# A minibinder against a Lactococcus dihydrolipoamide acyltransferase

The target is a dihydrolipoamide acyltransferase from Lactococcus, or possibly one domain of it.

Target sequence: MSEIKCGEIAFSHVTVDATNTAQALNSGSLPVFATPMMIALMENAAMRAISHHLEDTESSVGIQINVSHDLASPIGAEIIAKATVIAVDRRKITFEVEAKQGDKTIGKGTHTRFIVTNASFLNKISL

The site follows a strand and is flanked by neighbouring strands and a helix. A 64-residue minibinder meets it with a helix, a strand and adjoining loops.

Starting binder: QKYSPETQKMIDYVKSDAPETIELLKANGQKSSRVTLEDDRIAIFIILDKNTDEWKLEIVEFDQ

The predicted pose of the binder on its target:
């Protein structure tokens, strides 16, 4: 892998629809953007922020997520997640993550990913 | 060099967000950063132009 630097950023986006609500995921009863889906969008941004540093045989895996989901979003809302590299400790990369609906922050926090070799990682967990 | 409406929308969003990123880069003593989009055929670089001492955004296109 090449050198990852603090300040590297990625954006990811999704529109809230019937498939990514708390009701659809059975993580709540209301047709509002599901917290697990906000987290997935944040992870996607973080993964893509560093993917160009990795070899084809390497991946980053999520090892910690610590976020709040402060505002609900209805079906039809556009959600944008931003991930920013804020710390690099060898293969351990820490991100600030944030999700917005328009100009409103709907959730924020930190996320940590670890860079692994694909074959080695999968062999370690094989059944 | 036209981009899809979705890609252009994200480029415009990055431009509106850039001042926040520039403040982070200044605080870290950094002179550039890569912004990665969902459209992996491009990236946006936020760069301090040493000749003008002004921050600029450059779109880089990758040949797929």
């Amino acid at each position: 892998m090449s050198e990852i630097k603090c300040g590297e950023i990625a954006f990811s986006h999704v529109t809230v629809d019937a498939t990514n609500t708390a009701q659809a995921l059975n993580s709540g009863s209301l047709p509002v953007f599901a917290t697990p889906m906000m987290i997935a969008l944040m992870e996607n941004a973080a993964m893509r922020a560093i993917s160009h540093h990795l070899e084809d045989t390497e991946s980053s895996v999520g090892i910690q997520i610590n976020v709040s989901h402060d505002l609900a979003s209805p079906i039809g809302a556009e959600i944008i997640a931003k991930a920013t590299v804020i710390a690099v400790d060898r293969r351990k990369i820490t991100f600030e993550v944030e999700a917005k609906q328009g100009d409103k922050t709907i959730g924020k926090g930190t996320h940590t990913r670890f860079i692994v070799t694909n074959a080695s990682f999968l062999n370690k967990i094989s059944l | 060099q036209k981009y899809s409406p979705e890609t252009q929308k994200m480029i415009d969003y990055v431009k509106s967000d850039a001042p926040e990123t520039i403040e982070l880069l200044k605080a870290n003593g950094q002179k550039s950063s890569r912004v990665t989009l969902e459209d992996d055929r491009i990236a946006i670089f936020i760069i301090l132009d040493k000749n003008t001492d002004e921050w600029k955004l450059e779109i880089v296109e990758f040949d797929q």

The binder's strand pairs with the target's backbone at Ile9 and Phe11, its helix covers the target's Phe11 and Ile80, and a loop reaches the target's His13 and Arg48. Each round makes one or more swaps in the binder, starting from the best design so far. All structures and outcomes are computed predictions, assessed at the interface, and none is a measurement.

## The pairing strand and the loop after it

Round 1 makes the swap R34K. The binder's Arg34 pairs with the backbone of the target's Ile9 and rests against its His52. For binding to the target, R34K is predicted to be detrimental. Lysine keeps these contacts and the positive charge, so the contacts offer no clear explanation.

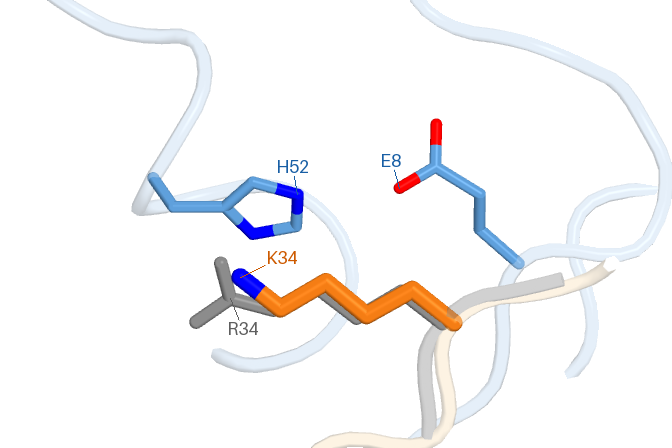
R34K near the target's Glu8 and His52, with the old side chain gray, the new one orange and target residues blue. Dashes in these pictures mark polar contacts in a single prediction; a bond that most other predictions lack is treated as absent in the text.

Round 2 tries E38L. The binder's Glu38 lies against the target's Ser12, His13 and Arg48, hydrogen-bonding to the side chain and backbone of His13. With this swap, the starting design is expected to remain by far the better binder. Leucine only grazes His13 and Arg48, and the binder's Thr36 loses its backbone bond to the target's Phe11. Removing a polar anchor probably loosens the adjoining strand.

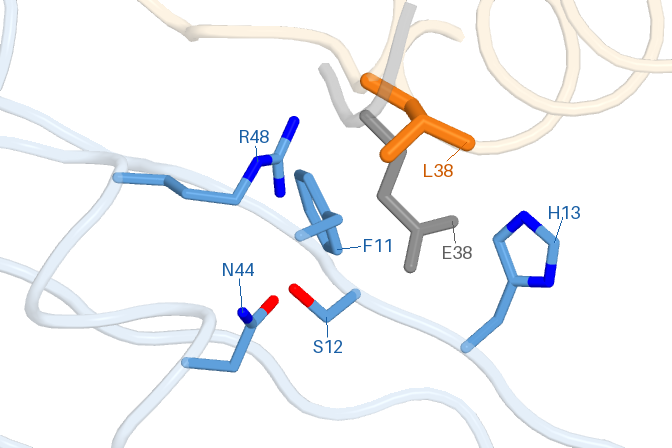
E38L beside the target's Ser12, His13 and Arg48.

Round 3 tests L37W, where the binder's leucine hydrogen-bonds through its backbone to the target's Arg48. The variant is modelled as a severely compromised binder. Tryptophan reaches the target's Phe11 and Ile80, but the Arg48 bond disappears and the binder's Met10 loses both hydrophobic partners. The large ring seems to compete with the helix for the same surface.

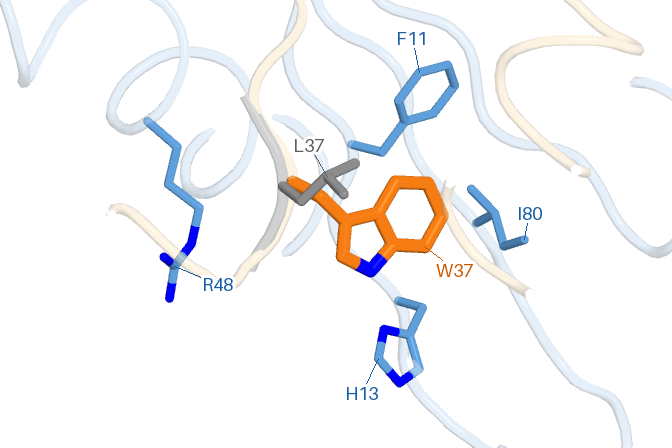
L37W among the target's Phe11, His13, Arg48 and Ile80.

## The helix and its surroundings

Round 4 introduces E6I at a binder glutamate that has no lasting contact with the target. The variant is predicted to bind more strongly than the starting design. Isoleucine settles against the target's His13, Glu78 and Ile80, and neighbouring helix contacts shift, with the binder's Met10 trading Ile80 for His13. The swap likely extends the hydrophobic patch while removing a negative charge near Glu78. E6I is carried forward in the best design so far.

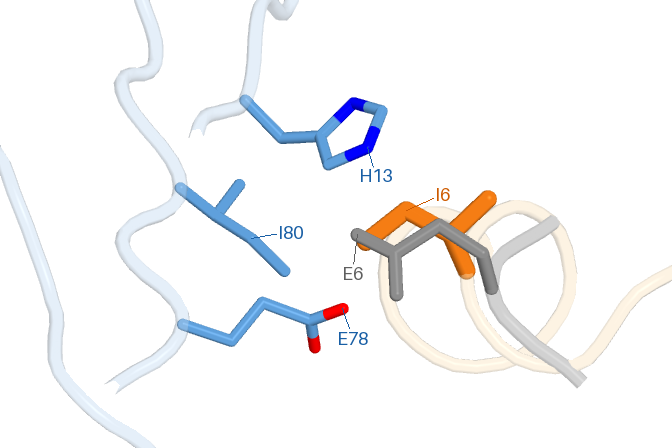
E6I near the target's His13, Glu78 and Ile80, with the old binder laid onto the new pose.

Round 5 combines K9Y and Q30E. The binder's Lys9 forms a salt bridge with the target's Glu78 and touches its Ile80, while Gln30 leans on the target's Lys5. Judged against the best design so far, the pair confers diminished binding in the model. Tyrosine keeps Ile80 and hydrogen-bonds to the backbone of the target's Gly102, and glutamate stays on Lys5. The lost salt bridge may matter, but the two swaps cannot be separated.

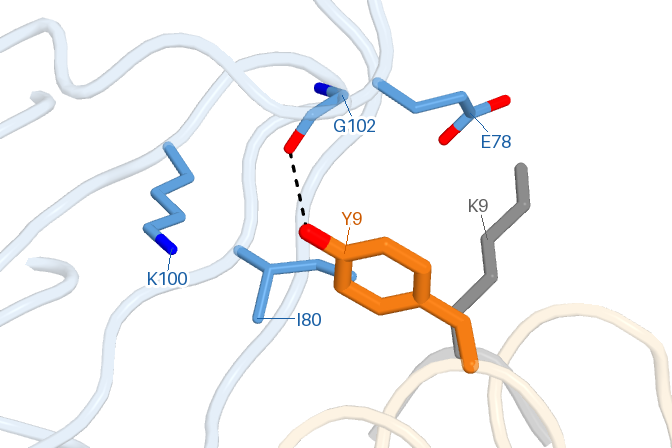
K9Y among the target's Glu78, Ile80, Lys100 and Gly102.

Round 6 makes N28P, replacing a binder helix residue that touches the target's Cys6. The predicted effect on binding is detrimental. Proline holds no regular contact, although the binder's Gln30 now bonds to the Cys6 backbone. Lacking an amide hydrogen, proline may also disturb the helix.

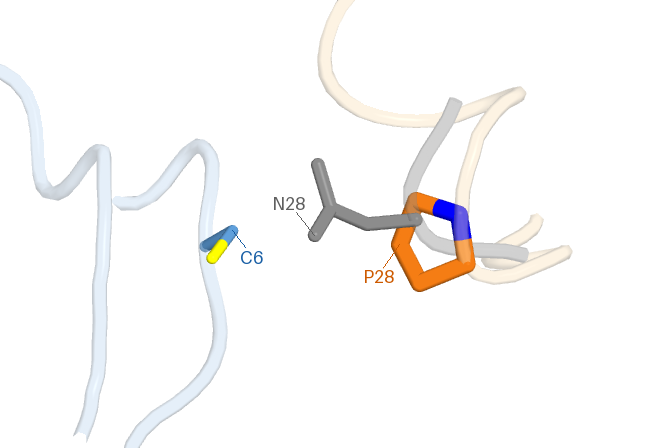
N28P beside the target's Cys6.

## Around the target's Phe11 and His13

Round 7 tries V35I. The binder's Val35 sits against the target's Ile9 and Phe11. If this swap goes ahead, the best design so far is expected to remain the stronger binder. Isoleucine keeps both partners, but the binder's Ile6 leaves the target's Glu78 and Ile80. An extra carbon in a snug space may nudge the helix aside.

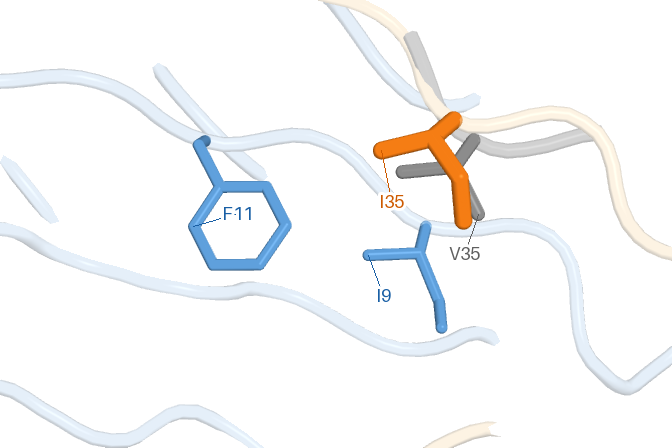
V35I against the target's Ile9 and Phe11.

Round 8 tests M10I, where the binder's methionine spans the target's Phe11 and His13. The variant behaves as a compromised binder in the prediction. Isoleucine touches Phe11 and Ile80 instead, while the binder's Ser33 and Leu37 lose their packing against the target's Gly7 and Phe11, respectively. In this setting, the branched side chain may alter how the binder's strand and loop sit.

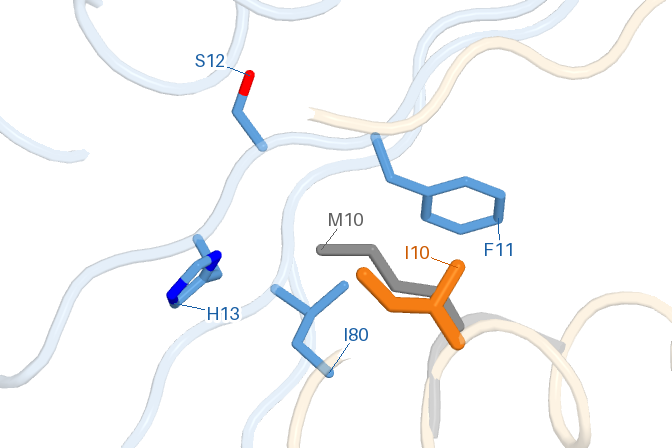
M10I among the target's Phe11, Ser12, His13 and Ile80.

Round 9 pairs Q30W with E38F. The binder's Gln30 touches the target's Lys5, and Glu38 lies along the target's Ser12 and His13, hydrogen-bonding to the latter. The variant is expected to bind far more weakly than the best design so far. Tryptophan finds the target's Cys6, Gly7 and Ile86, and phenylalanine covers its Phe11, Ser12 and His13. However, the bonds to His13 vanish and the binder's Ile6 loses its contacts. The result echoes E38L, though Q30W may contribute.

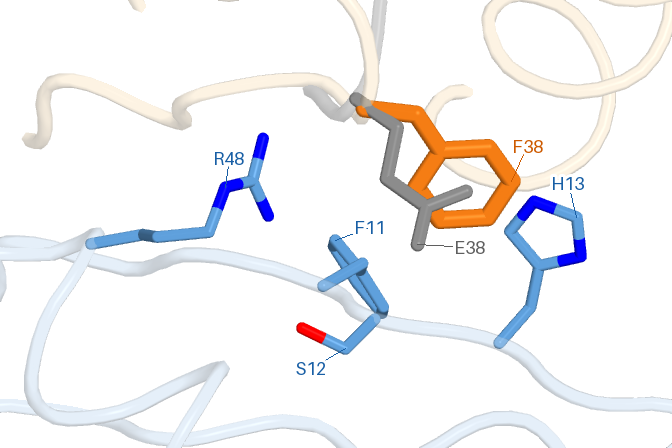
E38F beside the target's Phe11, Ser12, His13 and Arg48.

Round 10 combines K9R and E38Q, replacing the binder's salt-bridge partner for the target's Glu78 and its hydrogen-bond partner for His13. Together they confer diminished binding in the model. Arginine keeps the bridge but leaves the target's Ile80. Glutamine bonds to the target's backbone at Phe11 and His13, yet loses the His13 side-chain bond. Either conservative swap could be responsible.

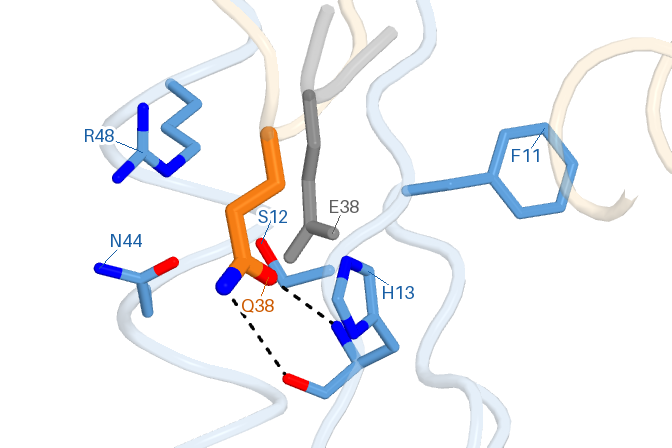
E38Q near the target's Phe11, Ser12, His13 and Arg48.

Round 11 makes L37I. The binder's Leu37 now rests on the target's Phe11, as well as bonding through its backbone to Arg48. For binding, the swap is predicted to be highly detrimental. Isoleucine scarcely reaches Phe11 and loses the Arg48 bond. Since the two side chains are the same size, shape seems decisive: branching next to the backbone may not suit this loop.

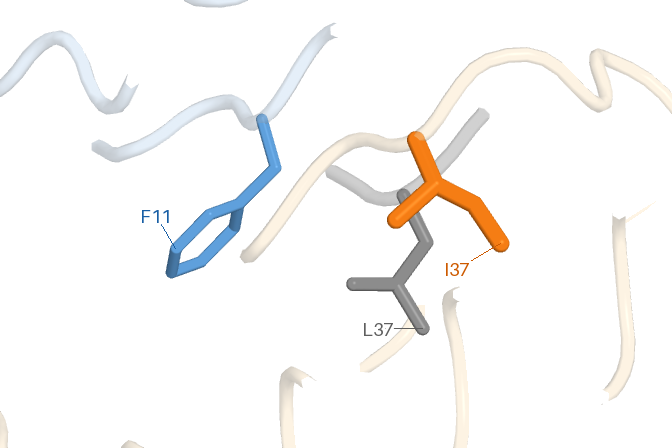
L37I beside the target's Phe11.

## The flanks of the helix

Round 12 tries L24H. The binder's Leu24 only brushes the target's Gly7, Thr84, Val85 and Ile86. With this swap, the best design so far is expected to stay well ahead as a binder. Histidine makes no lasting contact, and the binder's distant Ile6 and Lys9 both leave the target's Ile80. The leucine may help seat the helix, a role that a polar ring would fill poorly.

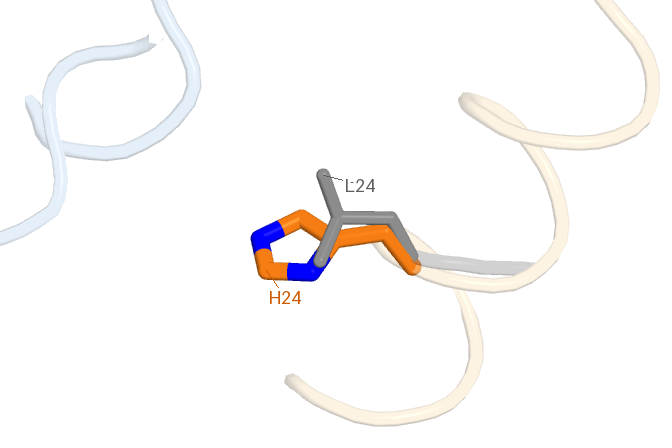
L24H with the old binder laid onto the new pose and no target residue close enough to draw.

Round 13 pairs K9E with S32R. The binder's Lys9 engages the target's Glu78 and Ile80, whereas Ser32 has no regular partner. The variant is modelled as a compromised binder. Arginine finds no partner either, and the new glutamate sits near the like-charged Glu78. Repulsion is a plausible cause, although S32R is not tested separately.

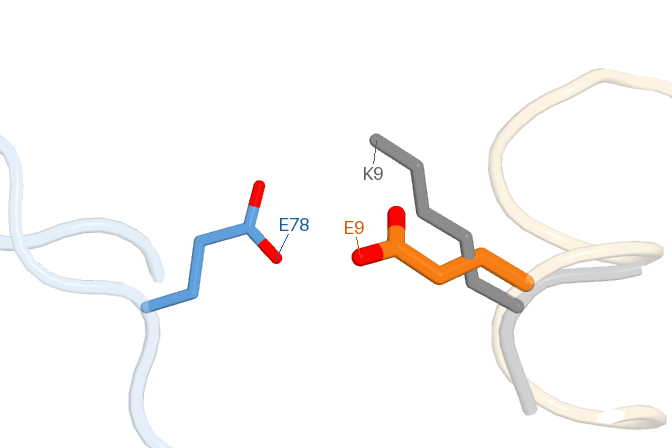
K9E near the target's Glu78, with the old binder laid onto the new pose.

## Along the strand and into the loop

Round 14 combines R34V and T36Y. Both binder positions pair with the target's backbone, with Arg34 also touching the target's His52 and Thr36 its Ala10. The variant is predicted to bind far more weakly than the best design so far. The model cannot place it reliably, so no new contacts can be trusted. Tyrosine may crowd the strand pairing, or valine may be too short to replace arginine.

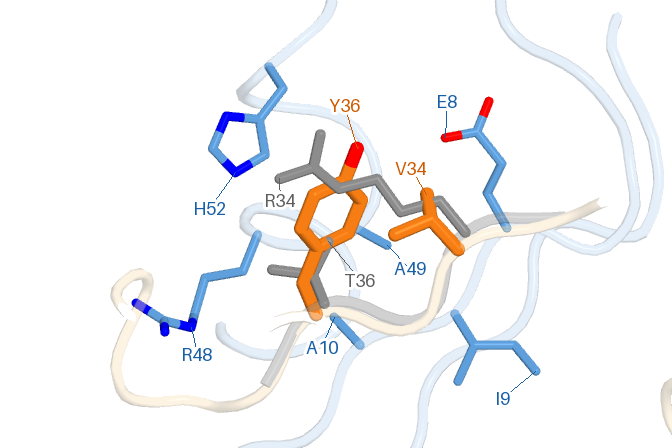
T36Y and R34V near the target's Ile9, Ala10, Arg48 and His52.

Round 15 tests E38Y, again replacing the binder glutamate that lies along the target's Ser12 and bonds to His13. Against the best design so far, it confers greatly diminished binding in the model. Tyrosine touches His13 and gains a backbone bond to the target's Arg48, but loses Ser12 and the His13 hydrogen bonds. A hydroxyl on a bulky ring appears to be no substitute for the carboxylate.

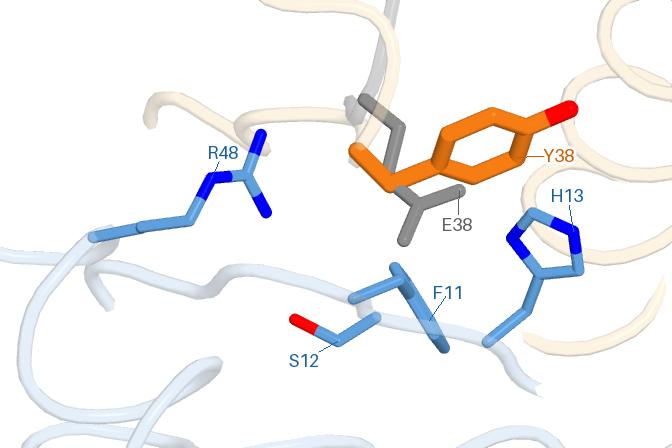
E38Y beside the target's Phe11, Ser12, His13 and Arg48.

Round 16 makes L37Y at the binder leucine that meets the target's Phe11 and Arg48. The computed effect on binding is strongly detrimental, and no dependable binding arrangement emerges. Taken with tryptophan and isoleucine, this suggests a position that needs leucine's particular size and shape.

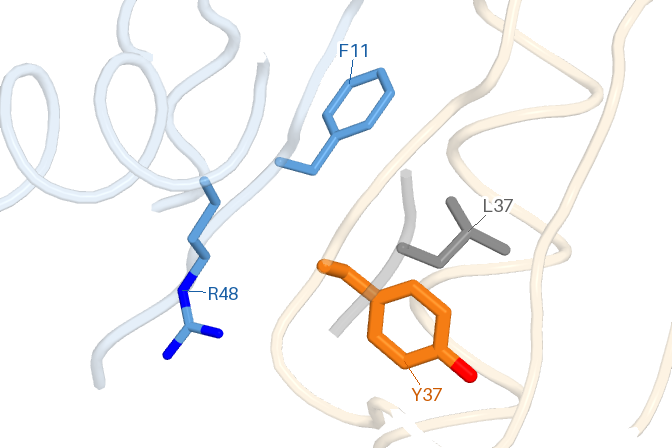
L37Y near the target's Phe11 and Arg48.

Round 17 tries T36E. The binder's Thr36 pairs with the target's Ile9 and Phe11 and touches its Ala10. If the swap goes ahead, the best design so far is expected to remain the better binder. Glutamate keeps these contacts, reaches the target's Arg48 and hydrogen-bonds to its His52, but the binder's Ile6 and Lys9 leave the target's Ile80. Local gains may come at the expense of the helix's fit.

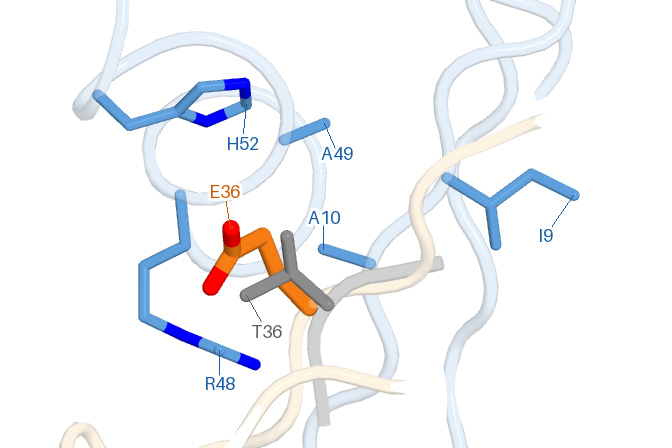
T36E among the target's Ile9, Ala10, Arg48 and His52.

Round 18 combines M10I and S33T. The binder's Met10 touches the target's Phe11 and His13, while Ser33 lies against the target's Gly7 and bonds to its backbone. The variant is predicted to be an improved binder. Isoleucine again covers Phe11 and Ile80, and threonine holds Gly7 while adding a bond to the backbone of the target's Glu8. The binder's Asp40 gains a salt bridge with the target's Arg48, and its Tyr13 bonds to the backbone of the target's Gly102.

Because M10I alone is unfavorable, S33T makes the difference in this setting, perhaps because threonine favors strand geometry and secures the pairing. Whether it would help without M10I is untested. Both swaps are kept.

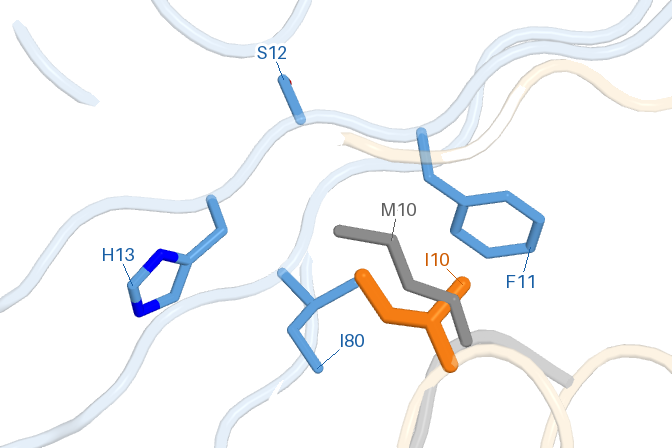
M10I among the target's Phe11, Ser12, His13 and Ile80.

## The interface as a whole

The best design overall carries E6I, M10I and S33T. It is predicted to bind better than the starting design, with a confidently modelled interface.

Final binder: QKYSPITQKIIDYVKSDAPETIELLKANGQKSTRVTLEDDRIAIFIILDKNTDEWKLEIVEFDQ

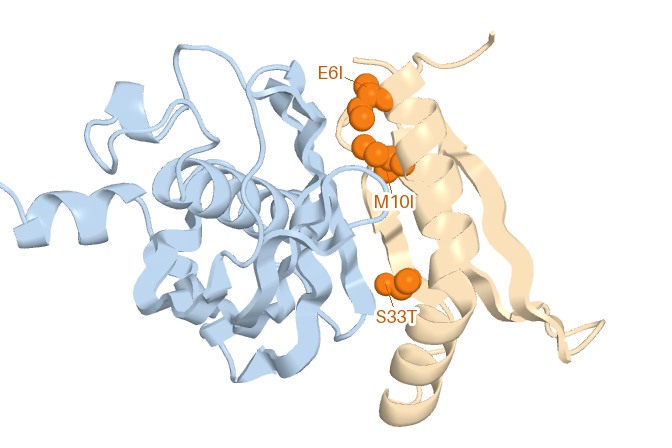
The final complex, with the target pale blue, the binder pale orange and side chains that differ from the start as orange spheres.

The predictions favor a binder whose strand pairs with the target's backbone at Ile9 and Phe11 while its helix covers the target's Phe11 and Ile80. On the helix, they favor hydrophobic side chains: isoleucine at 6, leucine at 24, and isoleucine at 10 when threonine occupies 33. Asparagine suits 28 better than proline. Lysine remains the choice at 9, although its alternatives appear only in paired swaps and its salt bridge is absent from the final model.

On the binder's strand, the predictions favor arginine at 34 and compact, branched residues at 33, 35 and 36: threonine, valine and threonine. The following loop wants leucine at 37 and polar, acidic glutamate at 38, which in the final model lies along the target's Ser12 and His13 and bonds through its backbone to Arg48. The changes to avoid are aromatic rings or isoleucine at 37, hydrophobic or aromatic residues at 38, histidine at 24, and longer side chains at 35 or 36, which can keep or add local contacts yet still weaken predicted binding.